Interviewer: The target is a carrier domain-containing protein from a Myxococcales bacterium: MPLKTGGGSSPERLAEIHSDLVMILRDHCELPGDWAPSTRLQADLGLDSMGLLNFALEVENHFQVFLNEPPDQPPETLREVAELVAQALDSLA

The starting minibinder is: SRERKIHLLRRIIGIIEFQPLSRKELMDFGELFFEVYEAANLTEEERIELMSDFRKVFEERAAQ

Backbone model:
Amino acid sequence: MPLKTGGGSSPERLAEIHSDLVMILRDHCELPGDWAPSTRLQADLGLDSMGLLNFALEVENHFQVFLNEPPDQPPETLREVAELVAQALDSLA
Amino acid sequence: SRERKIHLLRRIIGIIEFQPLSRKELMDFGELFFEVYEAANLTEEERIELMSDFRKVFEERAAQ
Repeated sequence: MPLKTGGGSSPERLAEIHSDLVMILRDHCELPGDWAPSTRLQADLGLDSMGLLNFALEVENHFQVFLNEPPDQPPETLREVAELVAQALDSLA
Repeated sequence: SRERKIHLLRRIIGIIEFQPLSRKELMDFGELFFEVYEAANLTEEERIELMSDFRKVFEERAAQ
């Protein structure tokens, strides 16, 4: 599998993941909005550490992955979360 | 699932170890840890290992 065949890390796939993240924020985190990929999870959305964990769990449940973010470097933005999701999905392939 | 609960327990341990938490947040994560720990259907070996790892990081942070 040469082996980076995730193929779907394209801007189009990341945009699809991002759209799902916005839906998760609306439906499961009570944060409706037209959030851009640059939106910061703590500074813009106001998520505290528990909110960040709950969001991560909802994301993992939706995509059926484990994100495996480094605990000392959690994602700051929705774009970074989308990138973690893409990496996790590629690992399942 | 059991696997997802174990993953969550490990994530909580990492959060307590590495993230800047207020005292309230620390207590909230400790409470969550116990809730998941009791629900996770852990083997005896898993219970001992996870509780040991949790106590180490929780007690260090609680002493601050």

Designer: All structures here are predicted, and each substitution's effect is inferred from those computed complexes rather than measured.

Interviewer: What does F29→Y, in the binder's second helix, do?

Designer: It leaves predicted stability about the same, so F29 stays. Phenylalanine rests against the target's S49, M50 and L53. Tyrosine adds hydrogen bonds to S49 and the backbone of S49 and M50, but both it and the binder's I15 lose touch with L53. The polar gains may offset the lost packing.

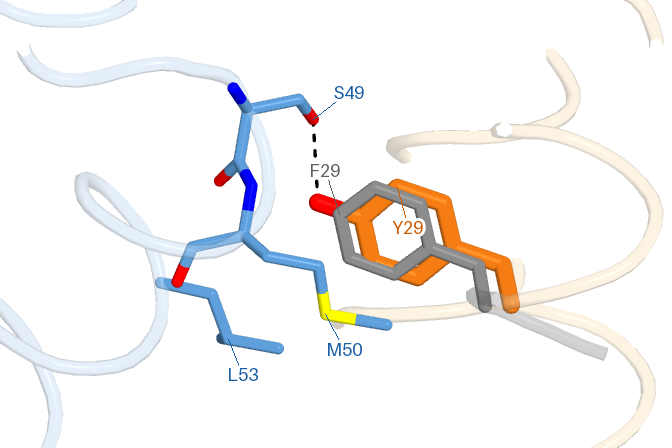
F29→Y beside S49, M50 and L53, with the old side chain gray, the new one orange and target residues blue. In every panel, a dashed line is a polar contact in that particular model; the description keeps to bonds found in a majority of the models.

Interviewer: And R11→K, in the first helix?

Designer: That is predicted to stabilize the complex, and it joins the running best. Lysine keeps arginine's contact with the target's L53 and its salt bridges to E60 and E69, adding a hydrogen bond to the L67 backbone. Its compact charged group may fit better between those acids.

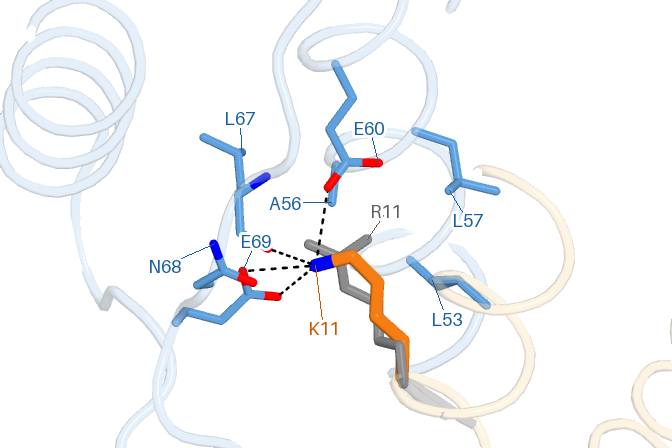
R11→K with target residues including L53, E60, L67 and E69.

Interviewer: What about L21→H, in the binder's loop?

Designer: It is predicted to destabilize the complex, so L21 remains. Either residue only grazes the target's S49. Elsewhere, binder Q19 gains a hydrogen bond to the target's P71 backbone, while binder L32 loses contact with target M50, which might contribute to the setback.

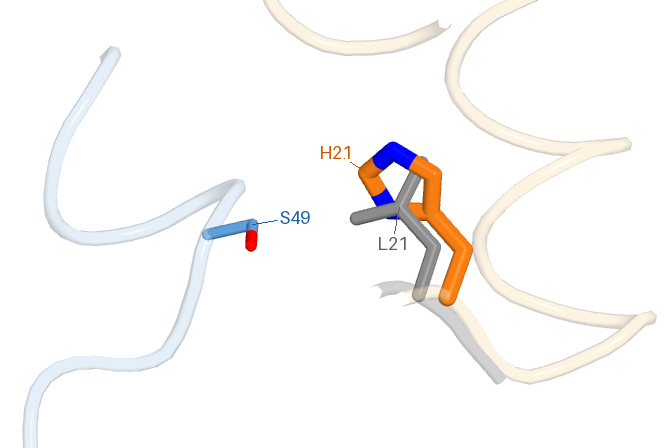
L21→H near the target's S49.

Interviewer: How does H7→N fare in the first helix?

Designer: It is predicted to stabilize the complex and is carried forward with K11. Like histidine, asparagine hydrogen-bonds to the target's E60 and lies against F66. Binder K11 gains contact with target L57 but loses its L67 bond, and binder Q19 switches its hydrogen bond from target S49 to the P71 backbone. The smaller residue may let the helix settle differently.

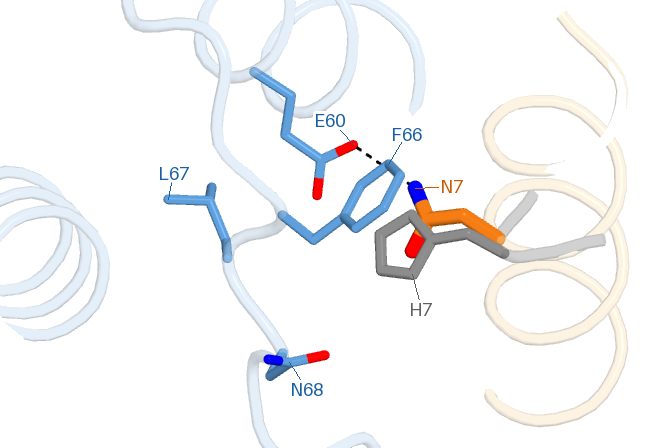
H7→N with the target's E60, F66, L67 and N68.

Interviewer: Back in the loop, what comes of L21→F?

Designer: The prediction is a destabilized complex, so leucine stays. Phenylalanine, like leucine, hardly reaches the target's S49, and the contacts don't explain the loss.

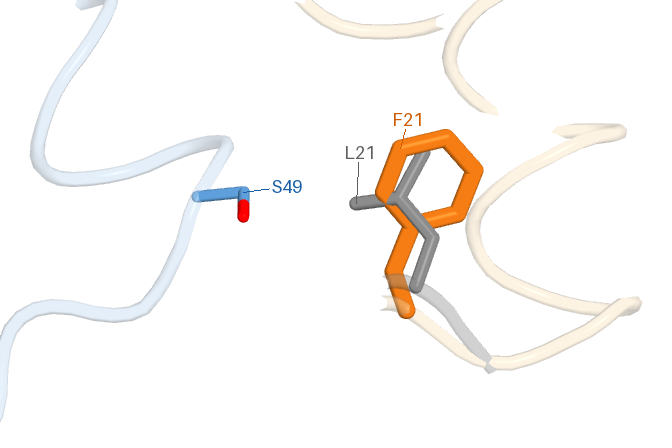
L21→F beside the target's S49.

Interviewer: Does the charge reversal R23→E, in the second helix, matter?

Designer: Predicted stability is essentially unchanged, and R23 is retained. Neither side chain makes a lasting contact with the target.

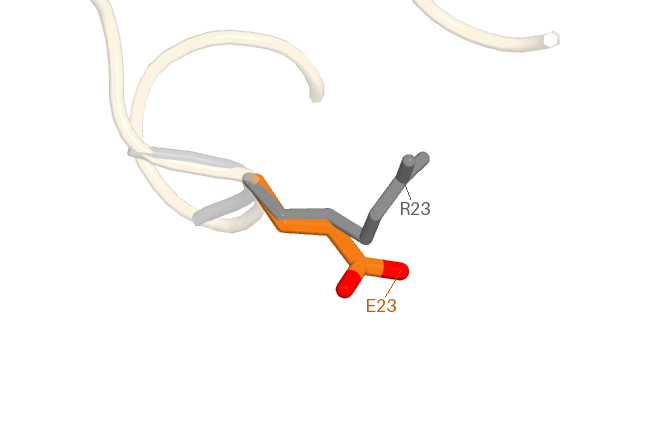
R23→E, with no target residue near enough to show.

Interviewer: What happens with K11→N, in the first helix?

Designer: It is predicted to destabilize the complex greatly and is discarded. Lysine lies against the target's L53 and L57 and pairs with E60 and E69, whereas short, neutral asparagine only brushes L53. Binder N7 also loses its hydrogen bond to E60. Both reach and charge seem to matter.

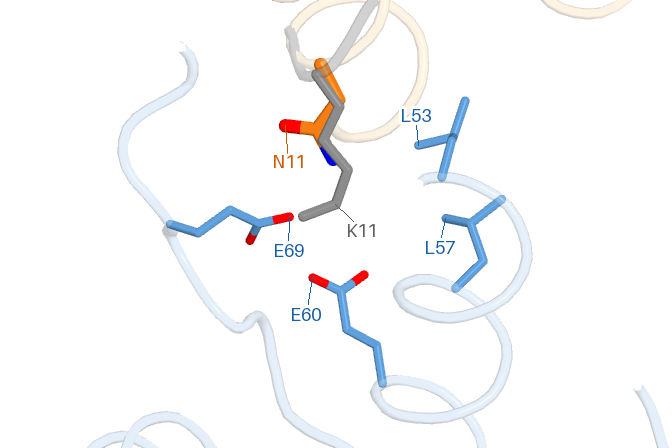
K11→N with the target's L53, L57, E60 and E69.

Interviewer: And F18→D, further along that helix?

Designer: A large destabilization is predicted, so F18 stays. The ring sits against the target's P71 and D72, while aspartate cannot be placed reliably. Losing ring-on-proline packing and bringing an acid near D72 are plausible causes, though uncertain.

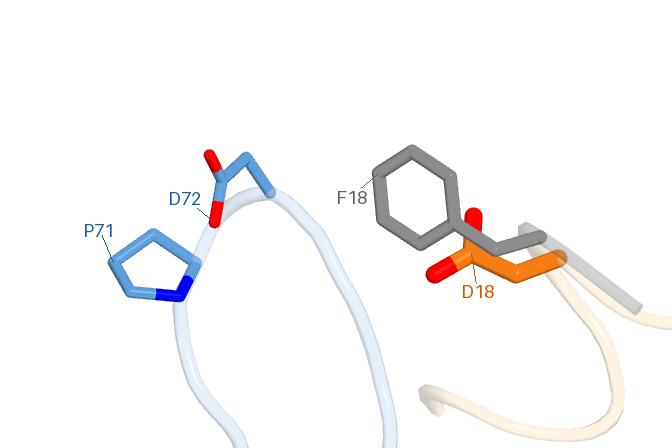
F18→D near the target's P71 and D72.

Interviewer: What does E3→L do, early in the first helix?

Designer: It is predicted to be roughly neutral and isn't kept. Glutamate leans on the target's F66, and leucine scarcely meets it, suggesting that this contact contributes little.

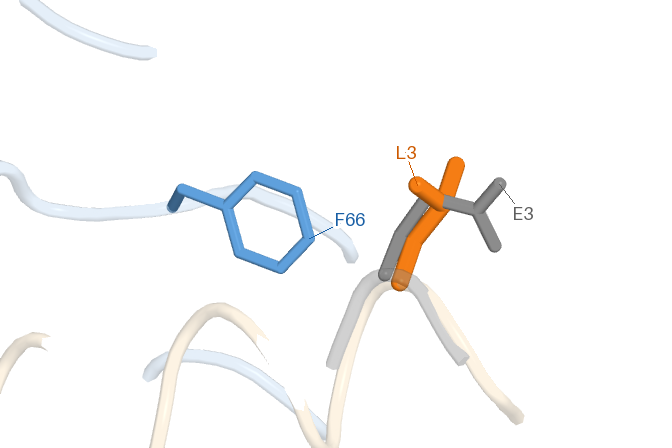
E3→L beside the target's F66.

Interviewer: How about F18→W?

Designer: The modelled complex is about as stable as the running best, which keeps phenylalanine. Tryptophan covers the same target residues, P71 and D72, so the larger ring appears to add nothing.

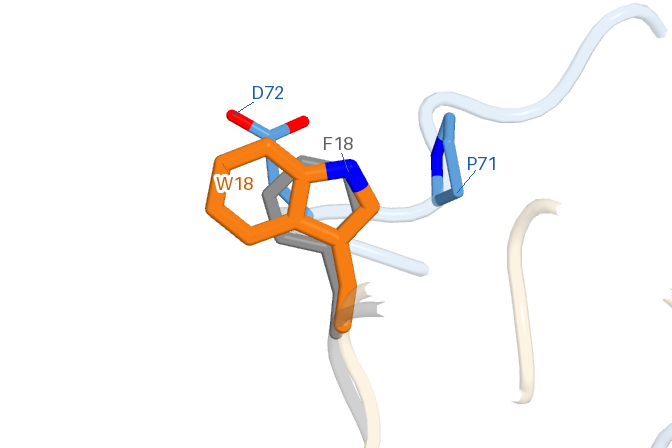
F18→W with the target's P71 and D72.

Interviewer: And F18→R?

Designer: That substitution is predicted to destabilize the complex and is dropped. Arginine still contacts the target's P71 and D72, and binder Q19 gains a hydrogen bond to target S49. An aromatic face probably suits the proline better than a flexible, charged chain does, even with an acid nearby.

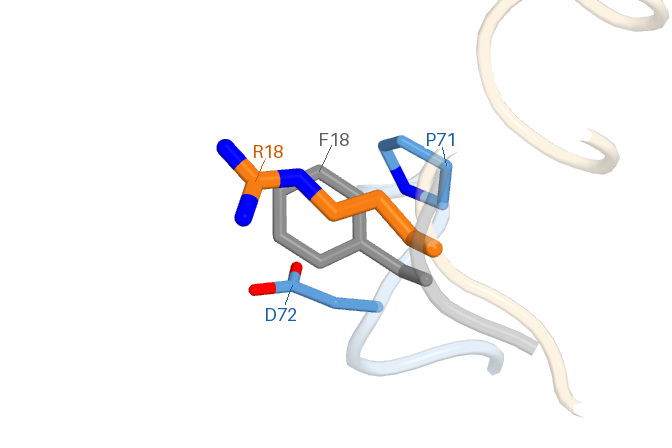
F18→R beside the target's P71 and D72.

Interviewer: What is the outcome of K11→F?

Designer: It is predicted to destabilize the complex sharply, so lysine remains. The ring touches the target's L53, E69 and P71, but the salt bridges vanish, as does binder N7's hydrogen bond to target E60. As with asparagine, losing the positive charge is the likely cost, and bulk doesn't make up for it.

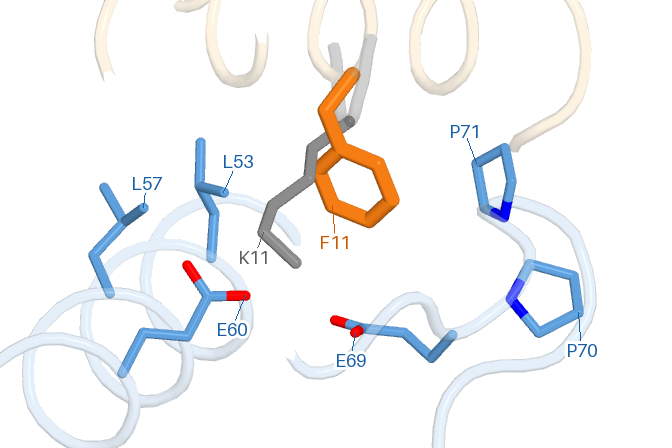
K11→F with target residues including L53, E60, E69 and P71.

Interviewer: What about Q19→M, in the loop?

Designer: Predicted stability hardly moves, and Q19 stays. A hydrogen bond to the target's P71 backbone gives way to packing against S49, apparently an even trade.

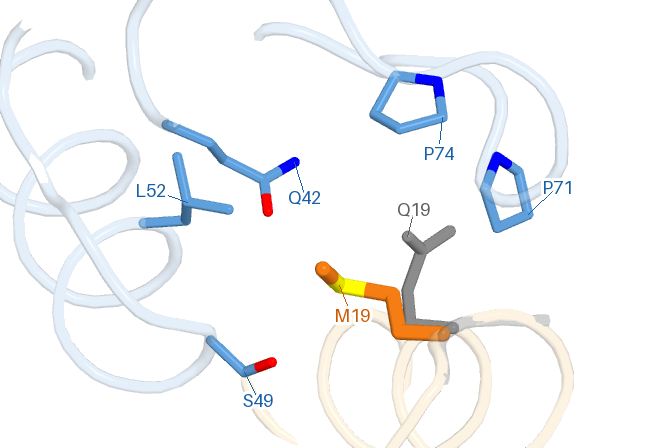
Q19→M with target residues including S49, L52, P71 and P74.

Interviewer: How does R4→Y turn out, in the first helix?

Designer: It comes out about level with the running best in predicted stability and isn't adopted. Arginine rests on the target's F66, and tyrosine on L57 instead, so one contact replaces another.

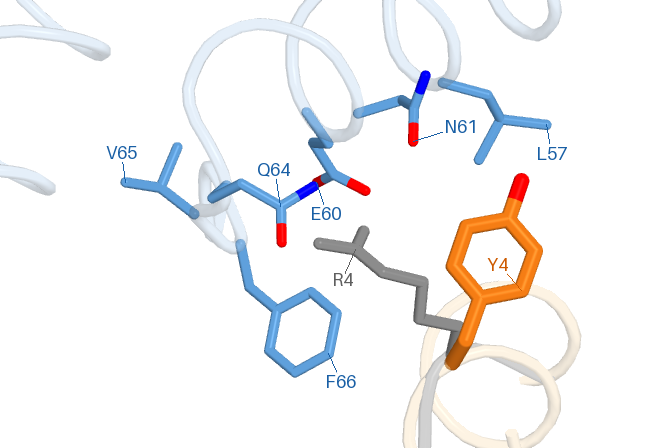
R4→Y with target residues including L57, E60 and F66.

Interviewer: And R4→D?

Designer: Again, no real change is predicted, and R4 stays. Aspartate only skims the target's F66, so neither arginine's packing there nor its charge seems essential.

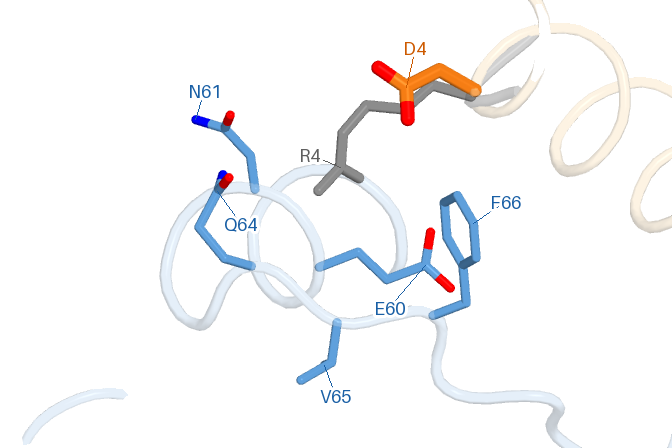
R4→D with target residues including E60, V65 and F66.

Interviewer: What does F29→T do in the second helix?

Designer: It is predicted to destabilize the complex severely and is set aside. Phenylalanine spans the target's S49, M50 and L53, while threonine just grazes M50. Binder L32 loses its M50 contact too. The small side chain probably leaves this largely hydrophobic patch uncovered.

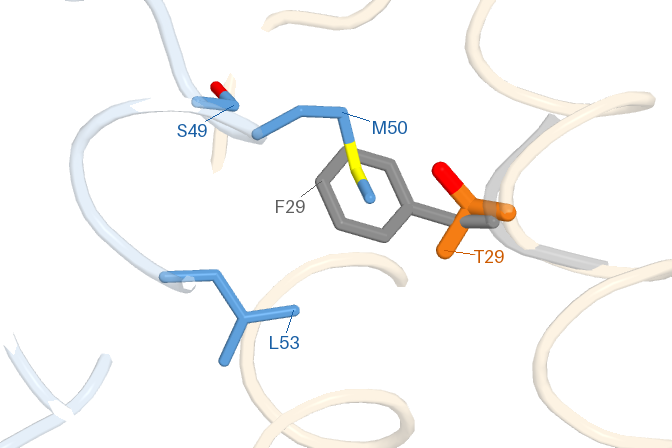
F29→T with the target's S49, M50 and L53.

Interviewer: And I15→Y, in the first helix?

Designer: Destabilization is predicted, so I15 is kept. Isoleucine touches the target's L53, and tyrosine reaches S49 as well. The contacts alone don't explain the loss, though the larger, more polar residue may fit awkwardly.

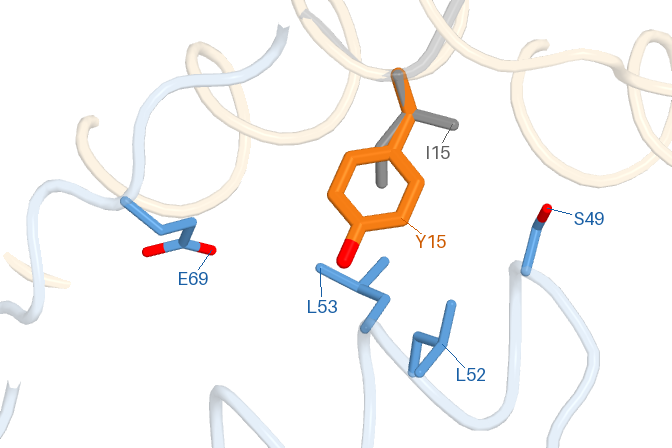
I15→Y with the target's S49, L52, L53 and E69.

Interviewer: What comes of the loop substitution Q19→F?

Designer: It is predicted to leave stability much as it is, so glutamine remains. Phenylalanine gives up the hydrogen bond to the target's P71 backbone and nestles against S49, L52 and P74. As with methionine, new packing seems only to balance the lost bond.

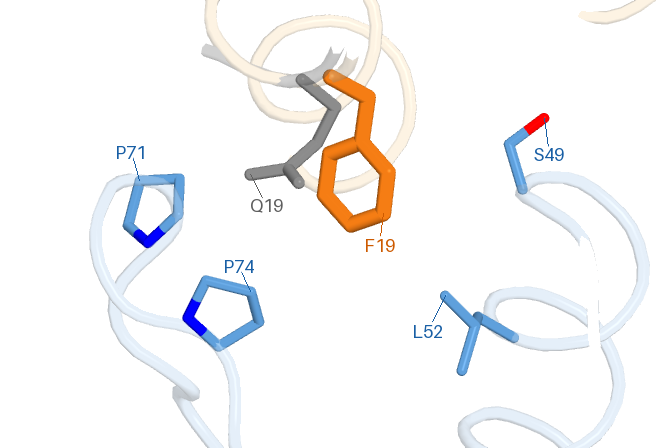
Q19→F with the target's S49, L52, P71 and P74.

Interviewer: Which design is best overall?

Designer: The one carrying R11→K and H7→N. Together they are predicted to stabilize the complex greatly relative to the start, and the interface is modelled with confidence. Its sequence is: SRERKINLLRKIIGIIEFQPLSRKELMDFGELFFEVYEAANLTEEERIELMSDFRKVFEERAAQ

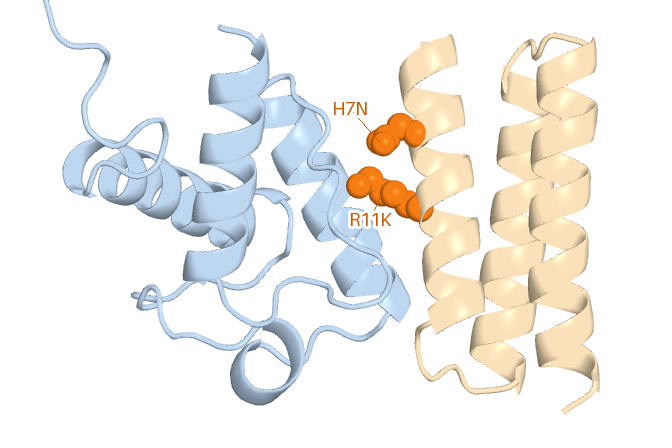
The whole final complex, with the target pale blue, the binder pale orange and the changed side chains, N7 and K11, as orange spheres.

Interviewer: So what does this target want from a binder?

Designer: The predictions favor three anchors. At binder position 11, they favor a long, positive side chain that crosses the target's L53 and L57 to reach E60 and E69, with lysine ahead of arginine. At 18, they favor an aromatic ring, phenylalanine or tryptophan, against the target's P71 and D72. At 29, they favor phenylalanine or tyrosine over the target's S49 and M50.

Around those anchors, asparagine is preferred to histidine at binder position 7, beside the target's E60 and F66. Isoleucine is preferred to tyrosine at 15, and leucine to histidine or phenylalanine at 21, although that residue makes little direct contact. Binder positions 3, 4, 19 and 23 tolerate the substitutions tried, without gain.

Above all, the predictions argue against removing the charge at 11, replacing the ring at 18 with a charged side chain, especially an acid, or shrinking the side chain at 29.